Researcher: This site on a DUF4249 family protein from Bacteroidota mixes greasy and charged side chains across strands and loops. A binder has to cover the former without leaving polar groups unpartnered.

The target sequence is MKKLISLWLILIVFASCKKHSDYQLRILIRNGTDSLLTVTLYPKPDNMRIGKYIYSDIFQVYKDTTFAPDARLGSELFVTKDISIEPHLLAARIFDSIHVKLSSGKTLFRFSPSGAINYPKNLFTDRSAWVYEKNRFELVKMWRDYYIESDDYIFVFTGGN

The starting 63-residue minibinder is MKKRKVKSKQITQFPLNGKKIEANITAFEDGDDVDVDLYGNIDDYDEAEEKAVEIYRKAMKNQ

Modelled complex:
């Protein structure tokens, strides 16, 4: 009796200690300047479905977004699960172009699959333009550990130099 | 009831009590308030929101 109860309790505790994680893949734009950055998104009219996810409605809500130094343009921009795709290819599937302006200047930086204007790297064609960052957000101090694991690919905009 | 026009959206990450917190901050054209969505292992949601708003307002003020 006591031996069987102890073994059953050990099995229950072991099963209850299993980690649970959700996964996301994000492509983000980070403001690497000391000025406000305004990003304008030009989504493709038909907006591509990538695996289980649809991106079109979210991106049209946030066409013109201004954000602070070191901040990143929203998790709502590119959120996906269970997809393996290179960040520049994913961006090219979603958008026709992306425009960037600094509040401190008049230069318009334009990115499209055909090229970049006023910027040395193209977020649509250059994998090297994207920096990988693995993030893990631990949630709740419950008996079930819960984590969001995020593969973040970040285009760090540093200005036109 | 009415949909508010978004002025900006941004993601800020910061440490709080030894844990990494992510805040998604939405600002609106019709007011000075912000909407804050928090992610991470958070013991005190009011403390985390206050920190996120402080970081946001300092960053936007220094422009």

Modeller: All structures and outcomes here are computed from modelled interfaces rather than measured.

Researcher: I need a binder at least as good as the start. Does Q13V+K20S+N24D clear that bar?

Modeller: No, it is predicted to fall far short, with no reliable placement. The binder's Lys20 had hydrogen-bonded to target Asn135, Gln13 only grazed the surface, and Asn24 had no steady partner. Serine may be too short to reach Asn135, but the mutations aren't tested separately.

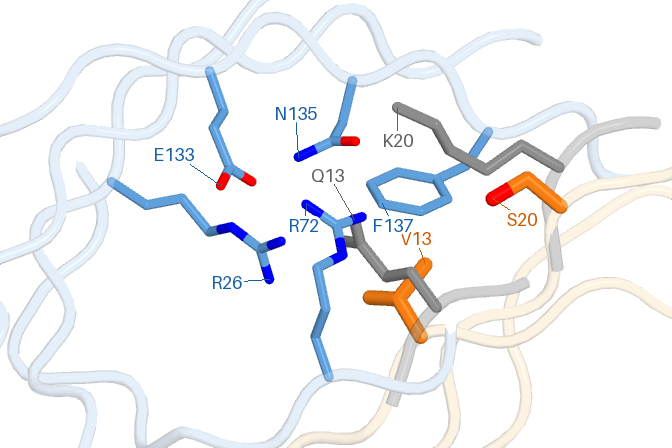
Q13V and K20S near target Arg26, Asn135 and Phe137, with old side chains gray, new ones orange and target residues blue. In every panel, a dashed line is a polar contact in that particular model; the text counts only contacts that most of the models share.

Researcher: Does E22Y+Q63I make the association less stable?

Modeller: Yes, far less in the prediction, and the pose becomes uncertain. The binder's Glu22 had formed a salt bridge with target Arg26 and rested against Phe137, while Gln63 lay against target Ser35 and Leu36. Tyrosine lacks the charge for that bridge, a plausible cost.

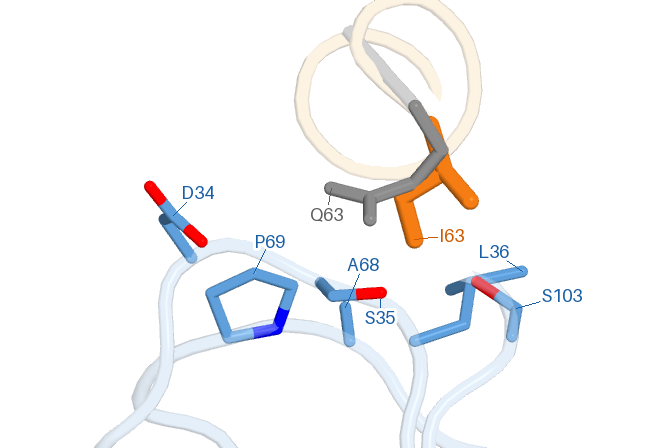
Q63I laid onto the earlier pose, near target Ser35 and Leu36.

Researcher: Say what K9A+N24H+N41S does to the interaction.

Modeller: It tightens the predicted interaction and becomes the working design. In the binder's first strand, Ala9 keeps lysine's contact with target Tyr62 and adds a backbone hydrogen bond to Thr66, perhaps because a smaller side chain lets the strands approach. His24 brushes target Arg26 and Glu76, Ser41 keeps the backbone bond to target Glu138, and Gln10 loses target Phe67. No single mutation can take the credit.

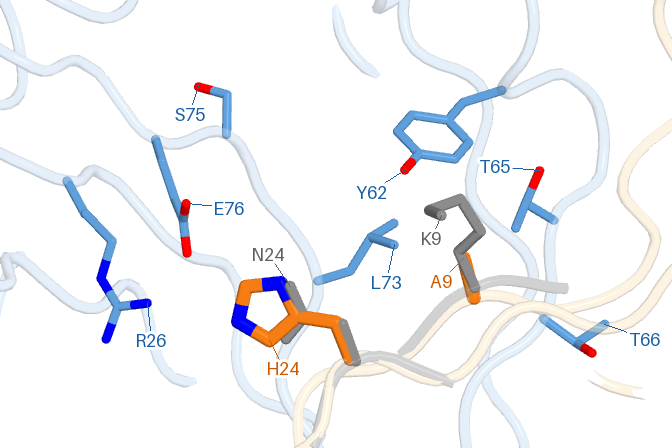
K9A and N24H near target Arg26, Tyr62, Thr66 and Glu76.

Researcher: Predict the consequence of Q10L+I11Q+A59S for target engagement.

Modeller: Probably much weaker engagement, with no dependable pose. The binder's Gln10 had hydrogen-bonded to the backbone of target Ala68, which leucine's side chain cannot do. Ile11 had lain against target Arg72 and paired with its backbone, while Ala59 only skimmed Ala68. Swapping polar and greasy character along the strand may spoil its fit.

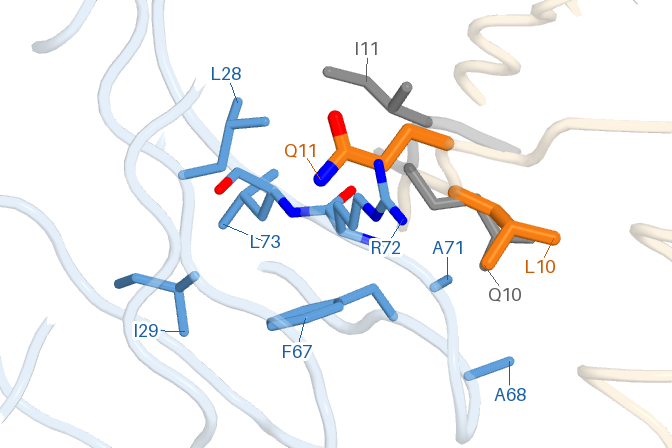
I11Q and Q10L laid onto the earlier pose, near target Phe67, Ala68 and Arg72.

Researcher: Does E22W+H24R+Q63V bind more tightly than the working design?

Modeller: No, predicted binding is far weaker and the placement is unresolved. Tryptophan removes the salt bridge to target Arg26, and the binder's Arg24 may bring positive charge near that same arginine. Val63 also replaces the glutamine that touched target Ser35 and Leu36.

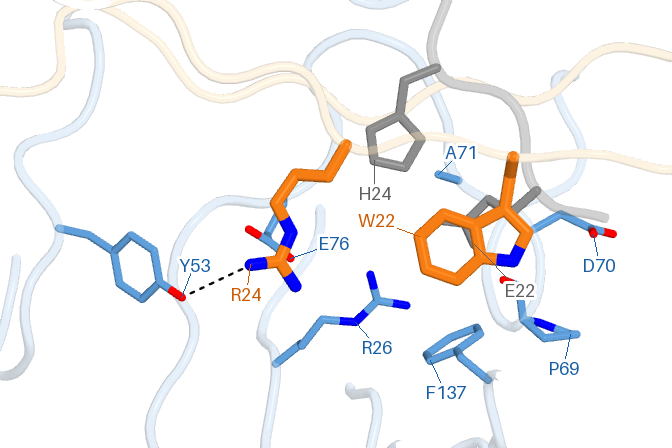
E22W and H24R near target Arg26, Glu76 and Phe137.

Researcher: Is A9E+I11M+E22A at least as good as the working design?

Modeller: No, it is predicted to be far worse, without a settled pose. Alanine cannot pair with target Arg26, although it removes a like charge near Glu76. Binder positions 9 and 11, which had backbone bonds to target Thr66 and Arg72, also receive flexible side chains that may fit poorly.

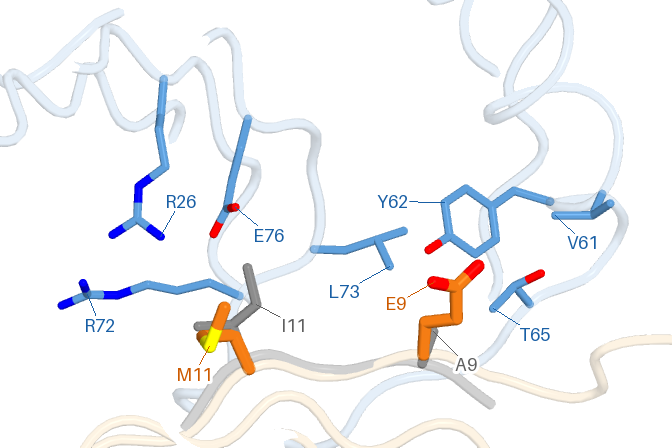
A9E and I11M laid onto the earlier pose, near target Tyr62, Thr65 and Arg72.

Researcher: Does Q10I+H24F+M60F destabilize the complex?

Modeller: Yes, greatly, according to the model, which finds no convincing arrangement. Ile10 cannot make glutamine's hydrogen bond to target Ala68. Phenylalanines replace the lightly touching His24 and the helix residue Met60, which had nestled against target Leu36. Any of these could be responsible.

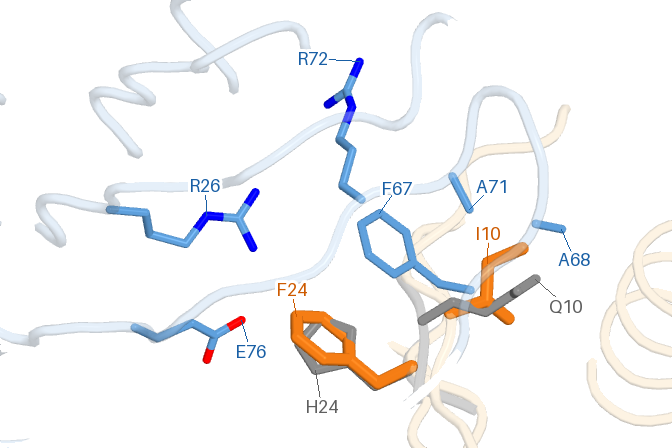
Q10I and H24F laid onto the earlier pose, near target Arg26, Ala68 and Glu76.

Researcher: What does I11L+A59F+Q63R do to the interaction?

Modeller: It loosens the predicted interaction greatly and shifts the pose. The binder's Leu11 lies against target Leu73, Gly74 and Ser75, giving up the backbone bond to Arg72, and Ala9 loses its bond to Thr66. Phe59 finds no steady partner, and Arg63 only grazes target Leu36. The strand pairing seems to have slipped.

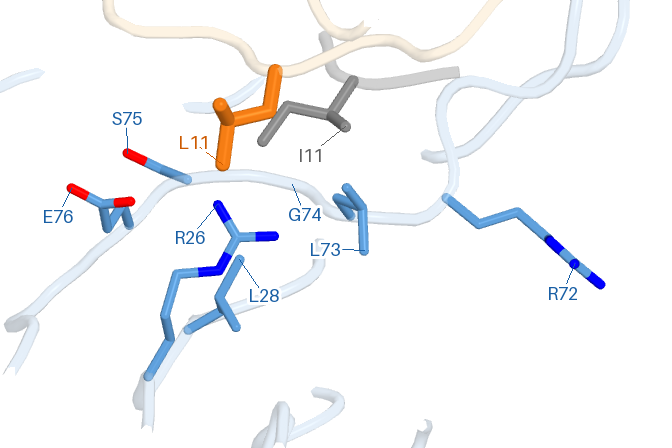
I11L near target Arg72, Leu73, Gly74 and Ser75.

Researcher: What do you predict for engagement with Q63N?

Modeller: Probably no change, so the working design stays. The shorter amide at the binder's C-terminus keeps target Leu36 but loses Ser35, suggesting that the latter contact matters little. The binder's Glu22 also no longer sits close to target Glu76.

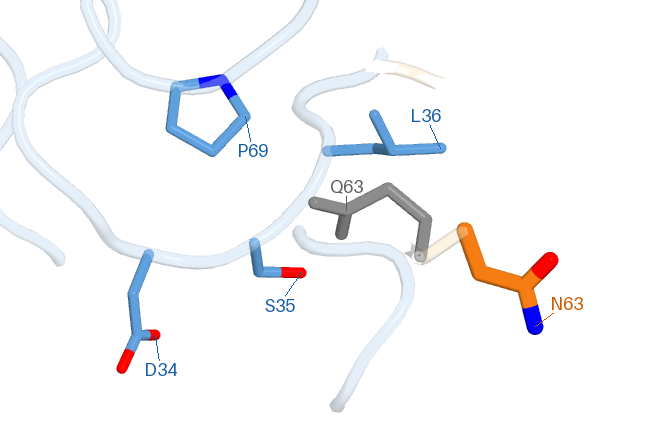
Q63N near target Ser35 and Leu36.

Researcher: Does V53I+Q63N bind more tightly than the working design?

Modeller: Yes, it is predicted to bind more tightly, and both mutations carry forward. Asn63 behaves as it did alone, which points to V53I, at least in this pairing. Neither valine nor isoleucine at this helix position steadily touches the target, so contacts don't explain the gain. Better packing within the binder is one possibility.

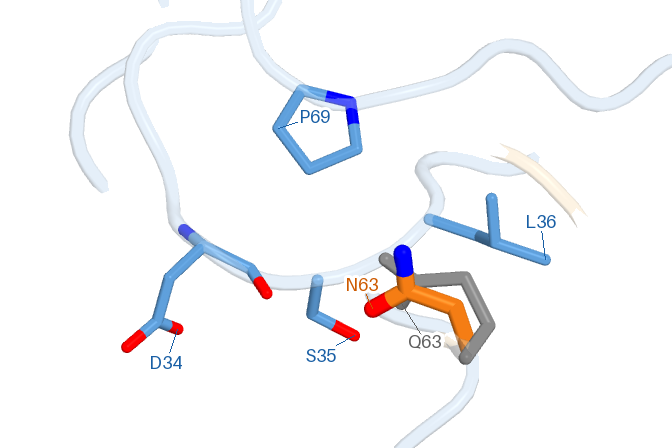
Q63N near target Asp34, Ser35, Leu36 and Pro69.

Researcher: Does Q10H+Q13R+H24F match or beat the working design?

Modeller: No, it falls far short in the prediction, with no trustworthy pose. The binder's Gln13 had skimmed target Arg26 and Arg72, so arginine there may be repelled. His10 may not reproduce glutamine's bond to target Ala68, and Phe24 puts a nonpolar ring beside charged residues.

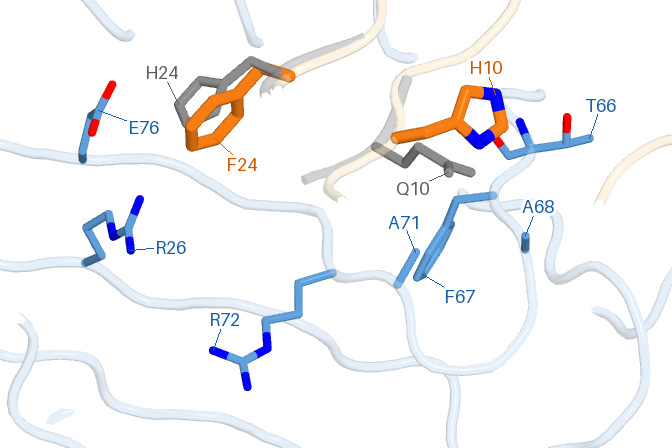
Q10H and H24F laid onto the earlier pose, near target Arg26, Ala68 and Glu76.

Researcher: Does Q10N make the association less stable?

Modeller: No, the modelled association becomes more stable, making this the working design. Asn10 keeps the hydrogen bond to target Ala68 and the contact with Ala71, and regains Phe67. The binder's N-terminal loop also engages: Lys3 meets target Phe59, Arg4 bonds backbone to backbone with Val61, and Lys5 meets Lys63. The binder's Ser8 loses its bond to target Thr66. The shorter amide may draw the strand into a closer fit.

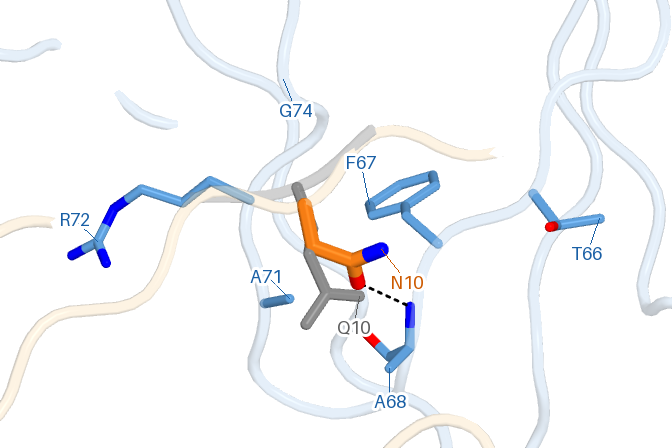
Q10N near target Phe67, Ala68 and Ala71.

Researcher: Say what A9E+A59S+M60L does to the interaction.

Modeller: It loosens the predicted interaction greatly, and the binder sits differently. Ala9 had backbone bonds to target Thr66 and Gly74, whereas Glu9 lies by Phe59 and bonds to Gln60. Leu60 trades methionine's contacts with target Leu36, Phe67 and Ala68 for Tyr62, and Ser59 meets Tyr62 and Phe67. Glutamate may be too large for the earlier site, though it isn't tested alone.

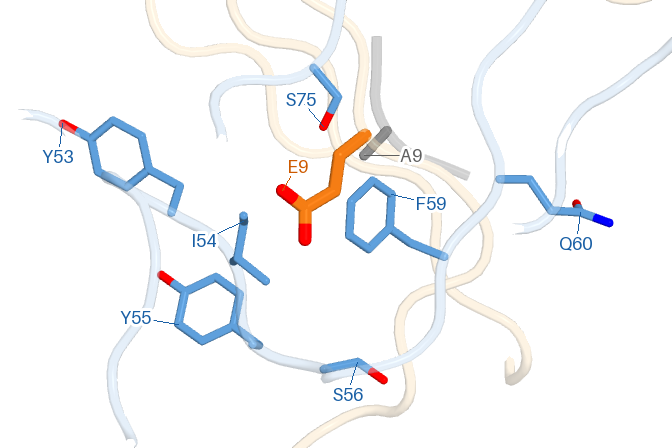
A9E near target Phe59 and Gln60, with the old binder laid onto the new pose.

Researcher: Predict the consequence of A9T+E22V+M60Y for engagement.

Modeller: Probably much weaker engagement, with no clear pose. Branched threonine may crowd target Gly74, valine forfeits the bridge to Arg26, and tyrosine may not fit where the binder's flexible Met60 did.

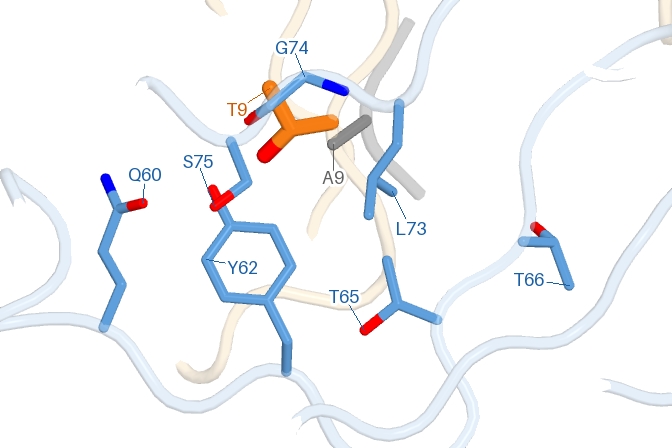
A9T laid onto the earlier pose, near target Thr66 and Gly74.

Researcher: Does R4V bind more tightly than the working design?

Modeller: No, predicted binding is far weaker and the placement is doubtful. The binder's Arg4 had backbone bonds to target Phe59 and Val61. Valine could in principle make these too, so the contacts leave the loss unexplained.

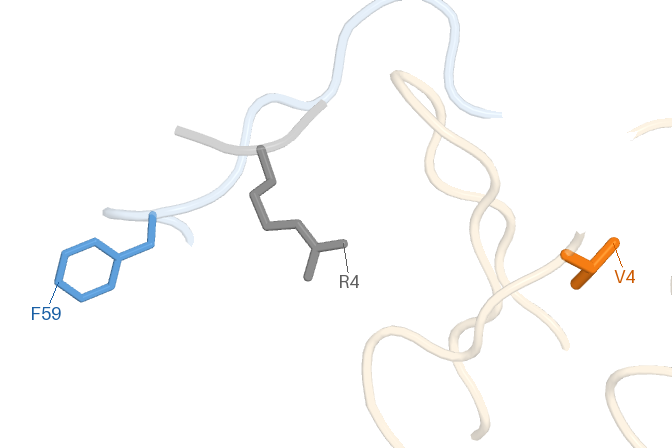
R4V laid onto the earlier pose, near target Phe59.

Researcher: Does E22L hold up against the working design?

Modeller: No, it is predicted to be far worse, with no reliable pose. Leucine could still cover target Phe137 but cannot pair with Arg26. This isolated mutation suggests that the salt bridge matters, consistent with every other variant that replaces the binder's Glu22.

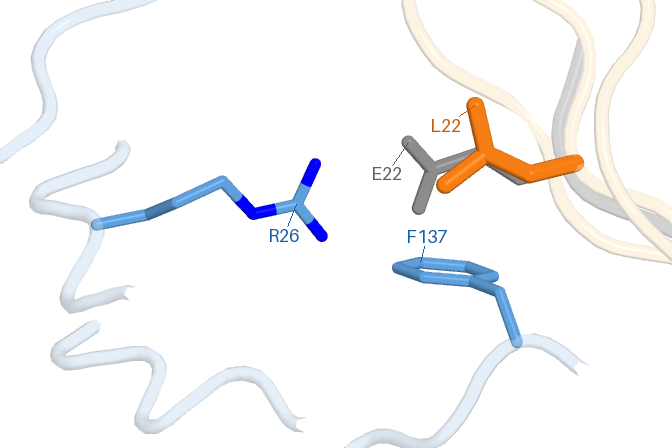
E22L laid onto the earlier pose, near target Arg26 and Phe137.

Researcher: Which design is best overall?

Modeller: The one carrying K9A+Q10N+N24H+N41S+V53I+Q63N, predicted to be far better than the start, with a confidently modelled interface.

Its sequence is MKKRKVKSANITQFPLNGKKIEAHITAFEDGDDVDVDLYGSIDDYDEAEEKAIEIYRKAMKNN

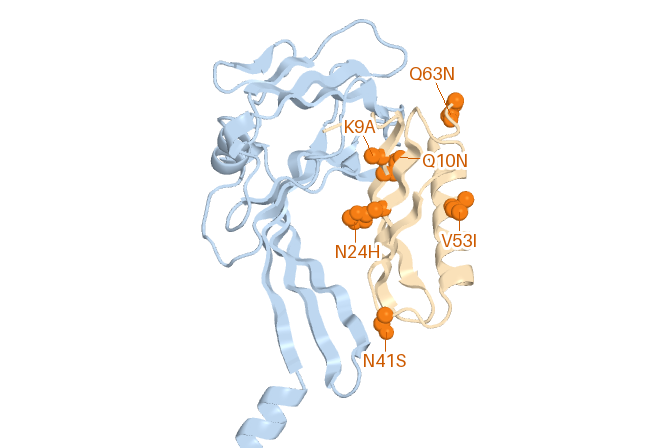
The final complex, with the target pale blue, the binder pale orange and side chains that differ from the start as orange spheres.

Researcher: What does this target want from a binder?

Modeller: The predictions favor an N-terminal loop and strand that make backbone hydrogen bonds along target Phe59, Val61, Thr66, Arg72 and Gly74. On the binder, they favor arginine over valine at 4, a short amide at 10 to reach target Ala68, and a carboxylate at 22 to pair with target Arg26. Isoleucine at 53 seems to help indirectly, and position 63 accepts either amide.

Less certainly, because these positions only change in combination, they favor small Ala9, hydrophobic Ile11, Lys20 reaching target Asn135, and flexible Met60 against target Leu36, Phe67 and Ala68. Position 41 bonds to target Glu138 through its backbone, with either serine or asparagine. The predictions argue against removing the charge at 22 and, more tentatively, against greasy side chains at 10, larger ones at 9 and added positive charge near target Arg26.